# A nanobody against a BamE domain-containing protein

The target was an outer membrane protein assembly factor BamE domain-containing protein from Verrucomicrobiota.

Target sequence: MMKAGRLQCVWLALGALLFSCTGERLTPANVDQVTEGMSKKQVESILGPPTSVETKDFMLLKRTTYVYRQSNGTVTVLFKDDKVAAKSSTLPPK

Starting nanobody, numbered sequentially along the chain: QVKLEESGGGLVQAGGSLRLSCAASGSTSRLFEVGWFRQAPGKEREFVADIVIGNGKTYYADSVKGRFTIYRDNYKNTVYLQMNSLKPEDTAVYYCNARLTGTPRDYWGQGTQVTVSS

Predicted starting complex, target first:
């Protein structure tokens, strides 16, 4: 029998999958998966929606900042021209 | 909060060099990215170069690649812009910009004038 241990808040036949695990995706392991060149959509698929977003269009640079805030730390992801350029995390290690 | 103080601007002939400095004080342990922007008379402020503090990665506008180099010293609170092969079109007020972790806010210096005579 195939065990659905990944009833991890996505879909599973149990029907409870969509009730959200948004905050649970902000883990040190998931932050490590975010790499330079990723799109905003890829980052949101890994980390979930950010706590705040700001986009600024300068001449010669479009810059977007995602901030993820939790009680135990923050994660900041910087995008240049809509691609990940840097990240920073104060989340405690596991 | 961080305060930024630029220095090193001045008048130079075309083909010359200048080094700009941006000294940061305040919440400097949170520095995430430091960079330079410039604004010529009658134009919008434009990106020149920046450096990510954690990994040292640098980014440049196409018009300055190969001529300008951004780097930080042993104390991560000061960032330099070495400007070589200067051209009259590089004439502008140069502003230091800093970003801190955990906020999308920009911090700006007062600017330093660079004038390149032909």
């Amino acid at each position: 029998m195939m065990k659905a241990g990944r009833l991890q808040c996505v879909w599973l036949a149990l029907g409870a999958l969509l009730f959200s695990c948004t905050g649970e995706r902000l883990t040190p392991a998931n932050v490590d998966q975010v790499t330079e060149g990723m799109s905003k959509k890829q980052v949101e698929s890994i980390l979930g929606p950010p706590t705040s977003v700001e986009t600024k269009d300068f001449m010669l640079l479009k810059r977007t900042t995602y901030v993820y805030r939790q009680s135990n730390g923050t994660v900041t992801v910087l995008f240049k021209d809509d691609k990940v350029a840097a990240k920073s995390s104060t989340l405690p290690p596991k | 909060q961080v305060k930024l103080e630029e220095s090193g601007g001045g008048l130079v002939q075309a083909g010359g060099s200048l080094r700009l400095s941006c000294a940061a004080s305040g919440s400097t342990s949170r520095l995430f990215e430091v960079g330079w922007f410039r604004q010529a008379p009658g134009k919008e402020r434009e990106f020149v170069a920046d450096i990510v503090i954690g990994n040292g990665k640098t980014y440049y506008a196409d018009s300055v690649k190969g001529r300008f180099t951004i780097y930080r010293d042993n104390y991560k609170n000061t960032v330099y812009l070495q400007m070589n092969s200067l051209k009259p079109e590089d004439t502008a007020v140069y502003y230091c910009n800093a970003r801190l972790t955990g906020t999308p806010r920009d911090y700006w210096g007062q600017g330093t004038q660079v004038t390149v005579s032909s």

Every structure and outcome here was computed, and no binding was measured.

## CDR1, CDR2 and target K80

The first step, F32D+D50W, was predicted to render the binder far less potent than the starting design, which remained the baseline. Binder F32, in CDR1, had rested against target T76, L78, A86, K87 and S88, while D50, in CDR2, had formed a salt bridge with target K80. The variant could not be placed reliably on the target, so its new contacts were unknown. Putting a charge on a largely uncharged patch and trading a salt bridge for a bulky indole were both plausible liabilities, but this step could not separate them.

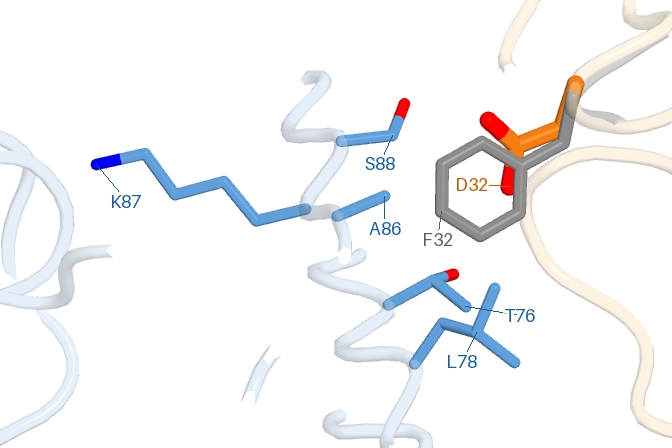
F32D is shown on the earlier design's pose near target T76, L78, A86, K87 and S88, with the old side chain gray, the new one orange and target residues blue. Here and below, any dashes link polar atoms that lie close in one sampled model; the text goes by what most predictions agree on, which may be fewer bonds.

Applied to the starting binder, Y59M in CDR2 was predicted to be beneficial, and it became the baseline. The tyrosine had leaned on target K80, whereas the methionine lay against target L61, and binder E33 gained a contact with target L78. A flexible, nonpolar side chain may have fitted beside the leucine more easily than a rigid ring did.

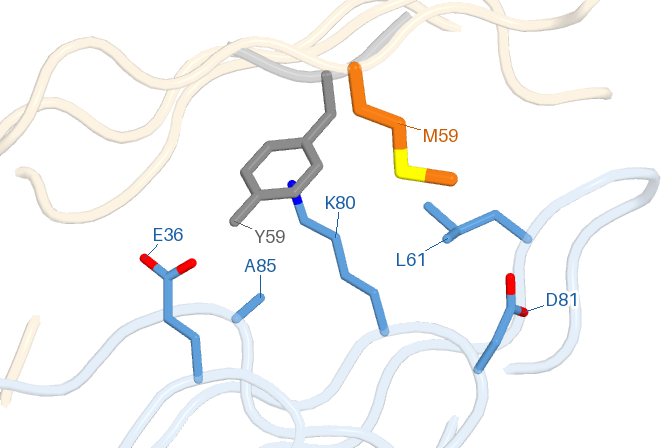
Y59M is shown with target E36, L61, K80, D81 and A85.

## CDR3 and its neighbors on the target's strands

For the D106F variant, predicted affinity fell sharply relative to the baseline. Binder D106, in CDR3, had made a salt bridge with target K56, and with phenylalanine there the model found no dependable binding arrangement. An aromatic ring cannot balance a lysine's charge, so the lost pairing was a likely cause, perhaps compounded by the added bulk.

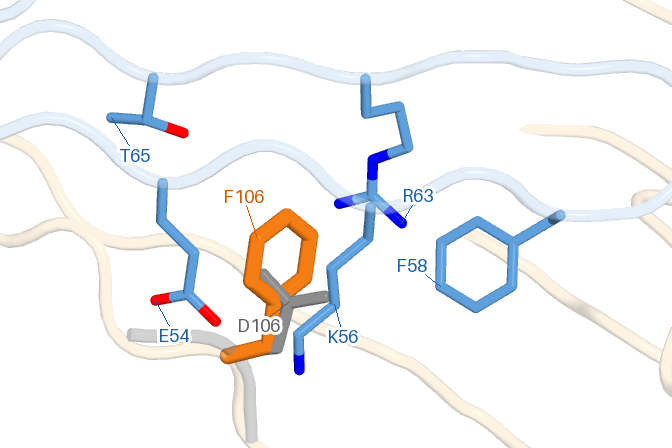
D106F is overlaid on the earlier design's pose, beside target E54, K56, F58, R63 and T65.

T103R, also in CDR3, made for a much worse binder in the prediction. The threonine had only grazed target T65, V67 and R69, and the arginine still just brushed V67 and R69, while binder E33 lost its contact with target L78. Such small changes hardly explained so large a drop. One possibility was that a long, positive side chain was unwelcome near target R69.

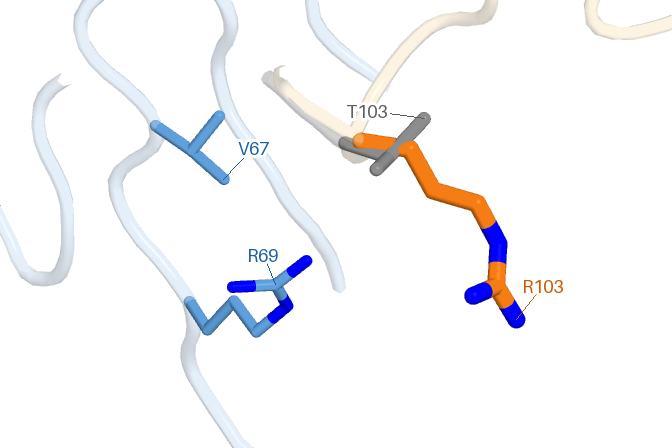
T103R is shown next to target V67 and R69.

The CDR2 pair V52K+M59W was expected to leave the binder far less potent than the baseline. Binder V52 had sat against target A86, and binder M59 against target L61, but the double mutant had no trustworthy placement. Lysine brought length and charge to a small nonpolar contact, and tryptophan brought a large, rigid ring where methionine had served. Either could have been responsible.

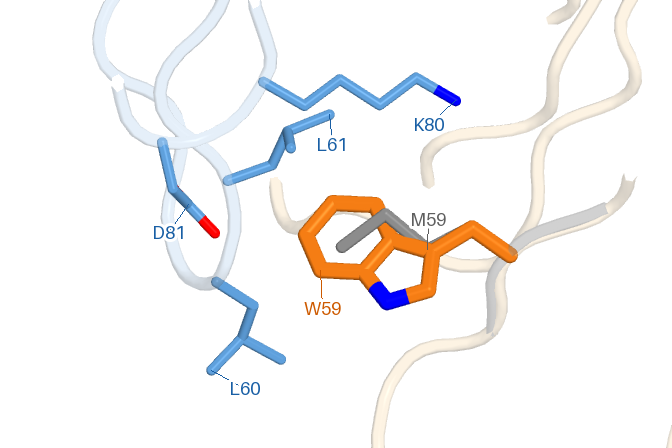
M59W is laid onto the earlier design's pose, with target L60, L61, K80 and D81.

N97A was predicted to be highly detrimental. Binder N97, at the base of CDR3, had hydrogen-bonded to target R63, and the alanine variant gave no convincing complex. A methyl group cannot accept a hydrogen bond from arginine, which suggested that this polar contact mattered, although the asparagine may also have helped to shape the loop.

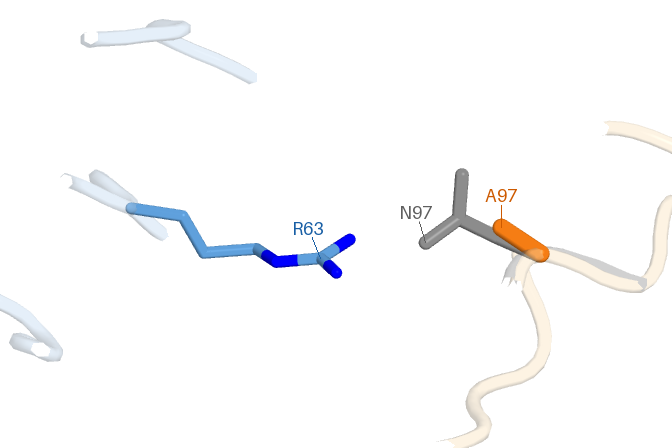
N97A is shown on the earlier design's pose, facing target R63.

With R99I, two residues along in CDR3, computed affinity rose, and the mutation joined Y59M in the baseline. Binder R99 had touched target R63 and L78 and hydrogen-bonded to T65, but it had also held its positive charge close to that of R63. Isoleucine kept only the contact with R63, and binder M59 now reached target K80. Relief of the repulsion probably outweighed the lost hydrogen bond. The comparison with N97A was useful: the same target arginine seemed to favor a hydrogen-bonding partner at one position and a neutral, nonpolar neighbor at another.

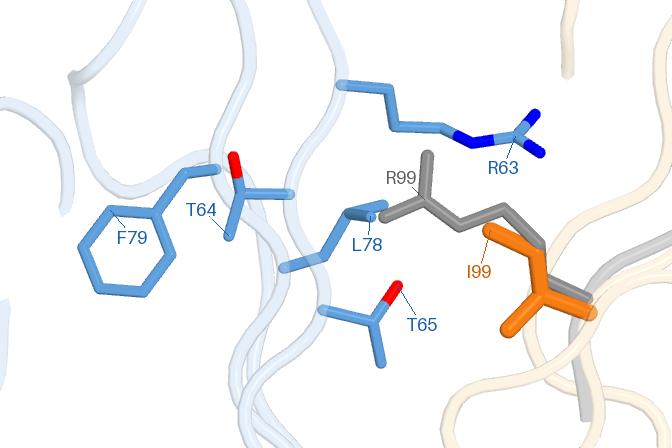
R99I is shown among target R63, T64, T65, L78 and F79.

In the model, G102L made for a far worse binder. This CDR3 glycine had used its backbone to hydrogen-bond with target R69 and T76. Leucine preserved those bonds and added contacts with target T74 and T90, yet framework residue R45 of the binder lost its backbone hydrogen bond to target M59. The extra contacts evidently did not help. Glycine can adopt backbone angles that are costly for other residues, so a side chain here may have strained the loop or nudged the whole binder.

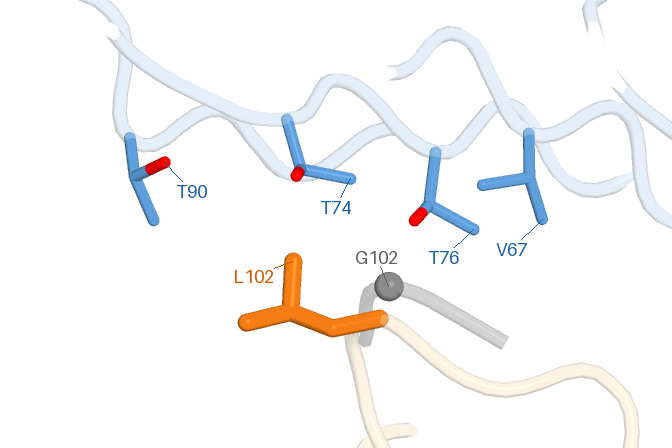
G102L is shown with target V67, T74, T76 and T90.

## Charge pairs and packing around K80, K56 and R63

D50F was predicted to make the binder less potent than the baseline. The CDR2 aspartate's salt bridge with target K80 gave way to a phenyl ring lying against the same lysine. Binder I99 gained a contact with target L78, but binder M59 lost its own with K80. Nonpolar contact with a lysine was apparently a poor substitute for pairing with its charge.

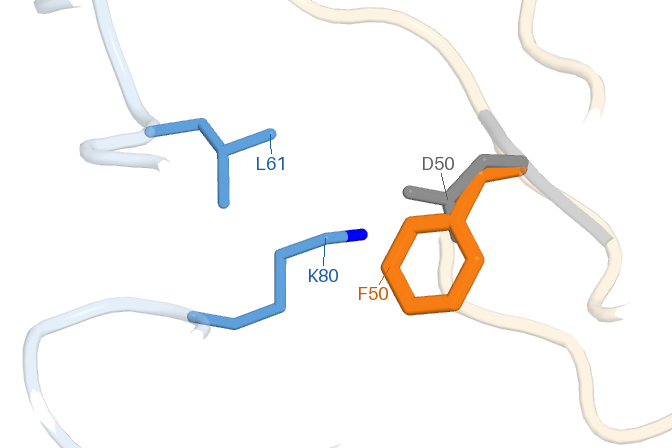
D50F is shown beside target L61 and K80.

Applied to CDR3, P104L+D106L was predicted to be detrimental. Binder P104 had touched target E54 and V67, and D106 had by now formed salt bridges with both K56 and R63. In the variant, the binder shifted on the target. Its L104 made a backbone hydrogen bond to target T65 and lay against L78, A86, K87 and S88, while L106 made a backbone hydrogen bond to target E54 and touched T55 and K56.

The shift also brought binder E33, F37 and R45 against target R63, K56 and F58, respectively, but binder F32 lost T76, K87 and S88. In effect, L104 occupied much of the phenylalanine's old patch. Neither mutation could be blamed alone, although the result agreed with D106F in suggesting that position 106 favored an acid.

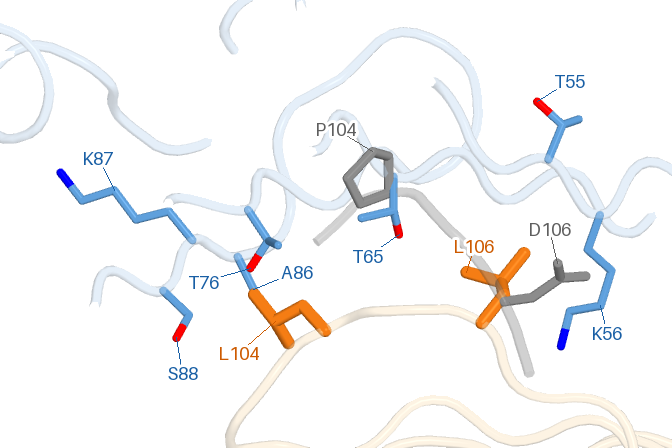
P104L+D106L is shown with the old binder laid onto the new pose, near target T55, K56, T65, T76, A86, K87 and S88.

For the D50Y variant, modelled affinity fell below the baseline. Like phenylalanine, tyrosine lay against target K80 in place of the salt bridge, and again binder I99 gained target L78 while binder M59 lost K80. The added hydroxyl did not restore what the carboxylate had supplied, strengthening the inference that charge mattered at position 50.

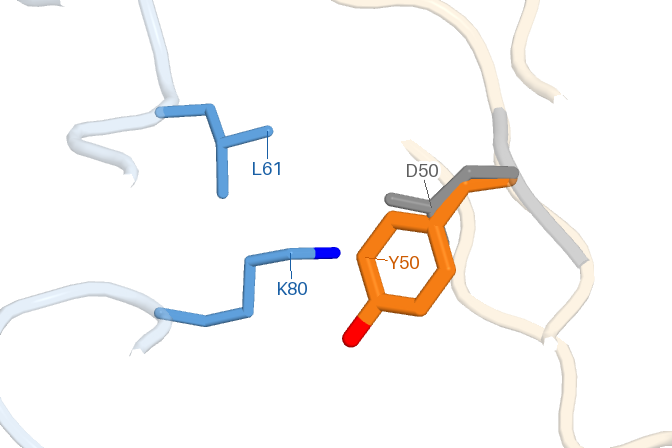
D50Y is shown with target L61 and K80.

E33Y+P104V made for a better predicted binder, and both mutations were carried into the baseline. In CDR1, E33 had touched target L78 and formed a salt bridge with K80. Tyrosine gave up that bridge, kept L78 and lay against R63, a reasonable partner for an aromatic ring. In CDR3, valine retained the proline's contacts with target E54 and V67 and added S52, V53 and T65. Binder E46 meanwhile lost its contact with target L60.

The compact, branched valine may have covered the target's strands more fully, and the E33 bridge may have been dispensable because binder D50 still paired with K80. Since the two mutations arrived together, neither could be given the credit.

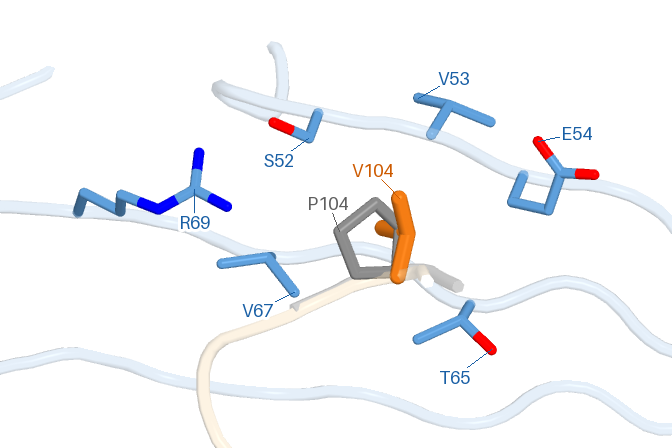
P104V is shown with target S52, V53, E54, T65, V67 and R69.

## The surface around target T76 and R69

F32L+N55T appeared to leave the binder about equally potent in the prediction, and the baseline was kept. Leucine at binder position 32 held on to target T76 and A86 but not L78, K87 or S88, while binder T101 picked up S88. In CDR2, N55 had only skimmed target E36, and threonine made no consistent contact. A smaller hydrophobic residue thus seemed tolerable at position 32, at least in this combination.

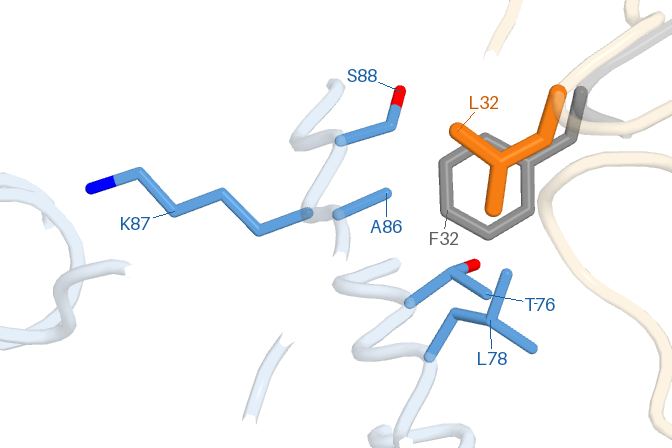
F32L is shown against target T76, L78, A86, K87 and S88.

T103S was predicted to be roughly neutral and was not carried forward. Serine, like threonine, made only glancing contact with target T65, V67 and R69. Taken with T103R, this suggested that the position contributed little directly but was not free to take anything: a small, neutral residue was tolerated where a long, positive one was not.

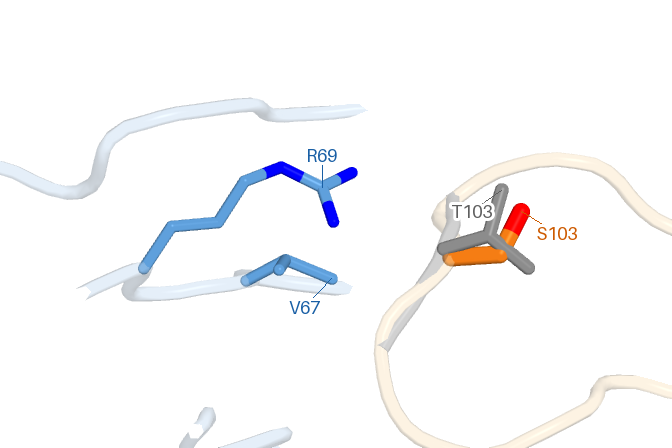
T103S is shown beside target V67 and R69.

With G102R, predicted affinity dropped relative to the baseline. The backbone hydrogen bonds to target R69 and T76 survived, and the arginine added a contact with T74, so no lost interaction explained the decline. Leucine and arginine had now both fared worse despite their different chemistry, which pointed to a preference for glycine's small size or backbone freedom.

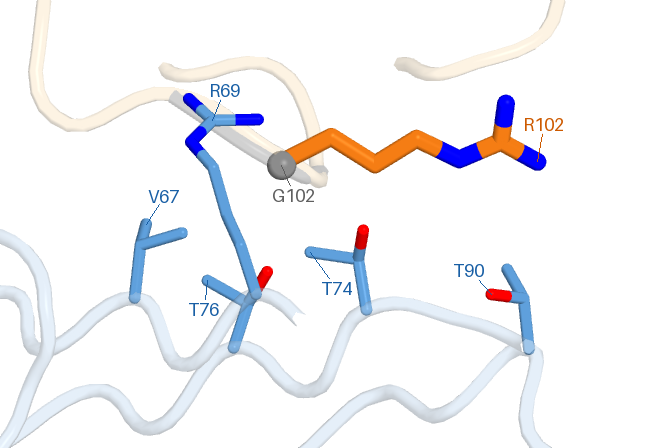
G102R is shown with target V67, R69, T74, T76 and T90.

F32E made for a far worse binder by the same computed comparison. In place of the phenylalanine's broad contact with target T76, L78, A86, K87 and S88, there was no reliably modelled complex. This step isolated position 32, showing that an acid there could account for a large predicted loss, even with target K87 nearby. Together with the tolerated leucine variant and the poor aspartate variant, it implied that this patch favored nonpolar cover.

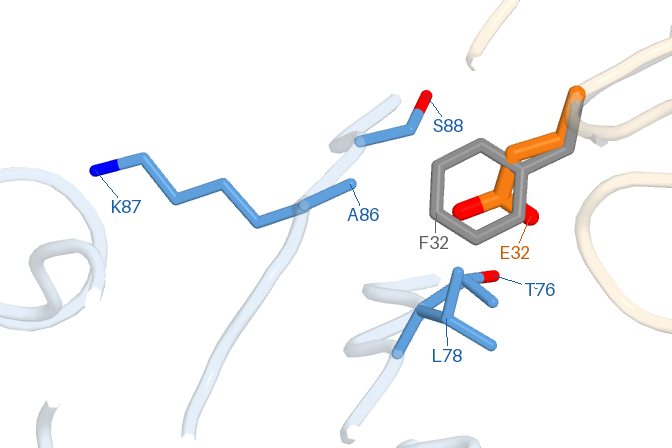
F32E is overlaid on the earlier design's pose, with target T76, L78, A86, K87 and S88.

## The whole interface

The best design carried E33Y+Y59M+R99I+P104V. It was predicted to bind far better than the starting nanobody, with a confidently modelled interface.

Final sequence: QVKLEESGGGLVQAGGSLRLSCAASGSTSRLFYVGWFRQAPGKEREFVADIVIGNGKTMYADSVKGRFTIYRDNYKNTVYLQMNSLKPEDTAVYYCNAILTGTVRDYWGQGTQVTVSS

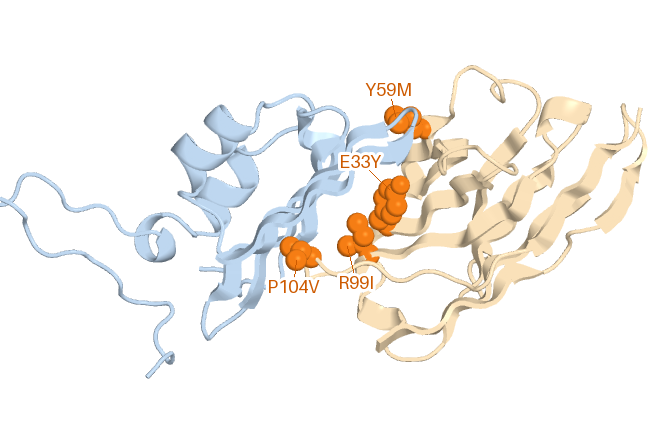
The final complex is shown with the target pale blue, the binder pale orange and the side chains that differ from the start as orange spheres.

The predictions favored a binder that covered the target's strands with nonpolar side chains and met its basic residues at particular positions. Binder position 32 needed a hydrophobic residue over the T76, L78 and A86 patch. The preferred polar anchors were binder D50 against target K80, D106 against K56 and R63, and N97 against R63. Glycine suited position 102, whose backbone bonded to target R69 and T76, and a small, neutral residue suited 103.

Around those anchors, the models favored methionine at binder position 59, isoleucine at 99, and tyrosine at 33 together with valine at 104. The binder's framework also contributed, with F37, residues E44 to F47 and W108 meeting the target's F58 to L61 stretch, though none of these was mutated. The changes to avoid, by these predictions, were an acid at 32, positive charge at 99 or 103, a bulky side chain at 102, and the exchange of an anchor at 50, 97 or 106 for nonpolar contact.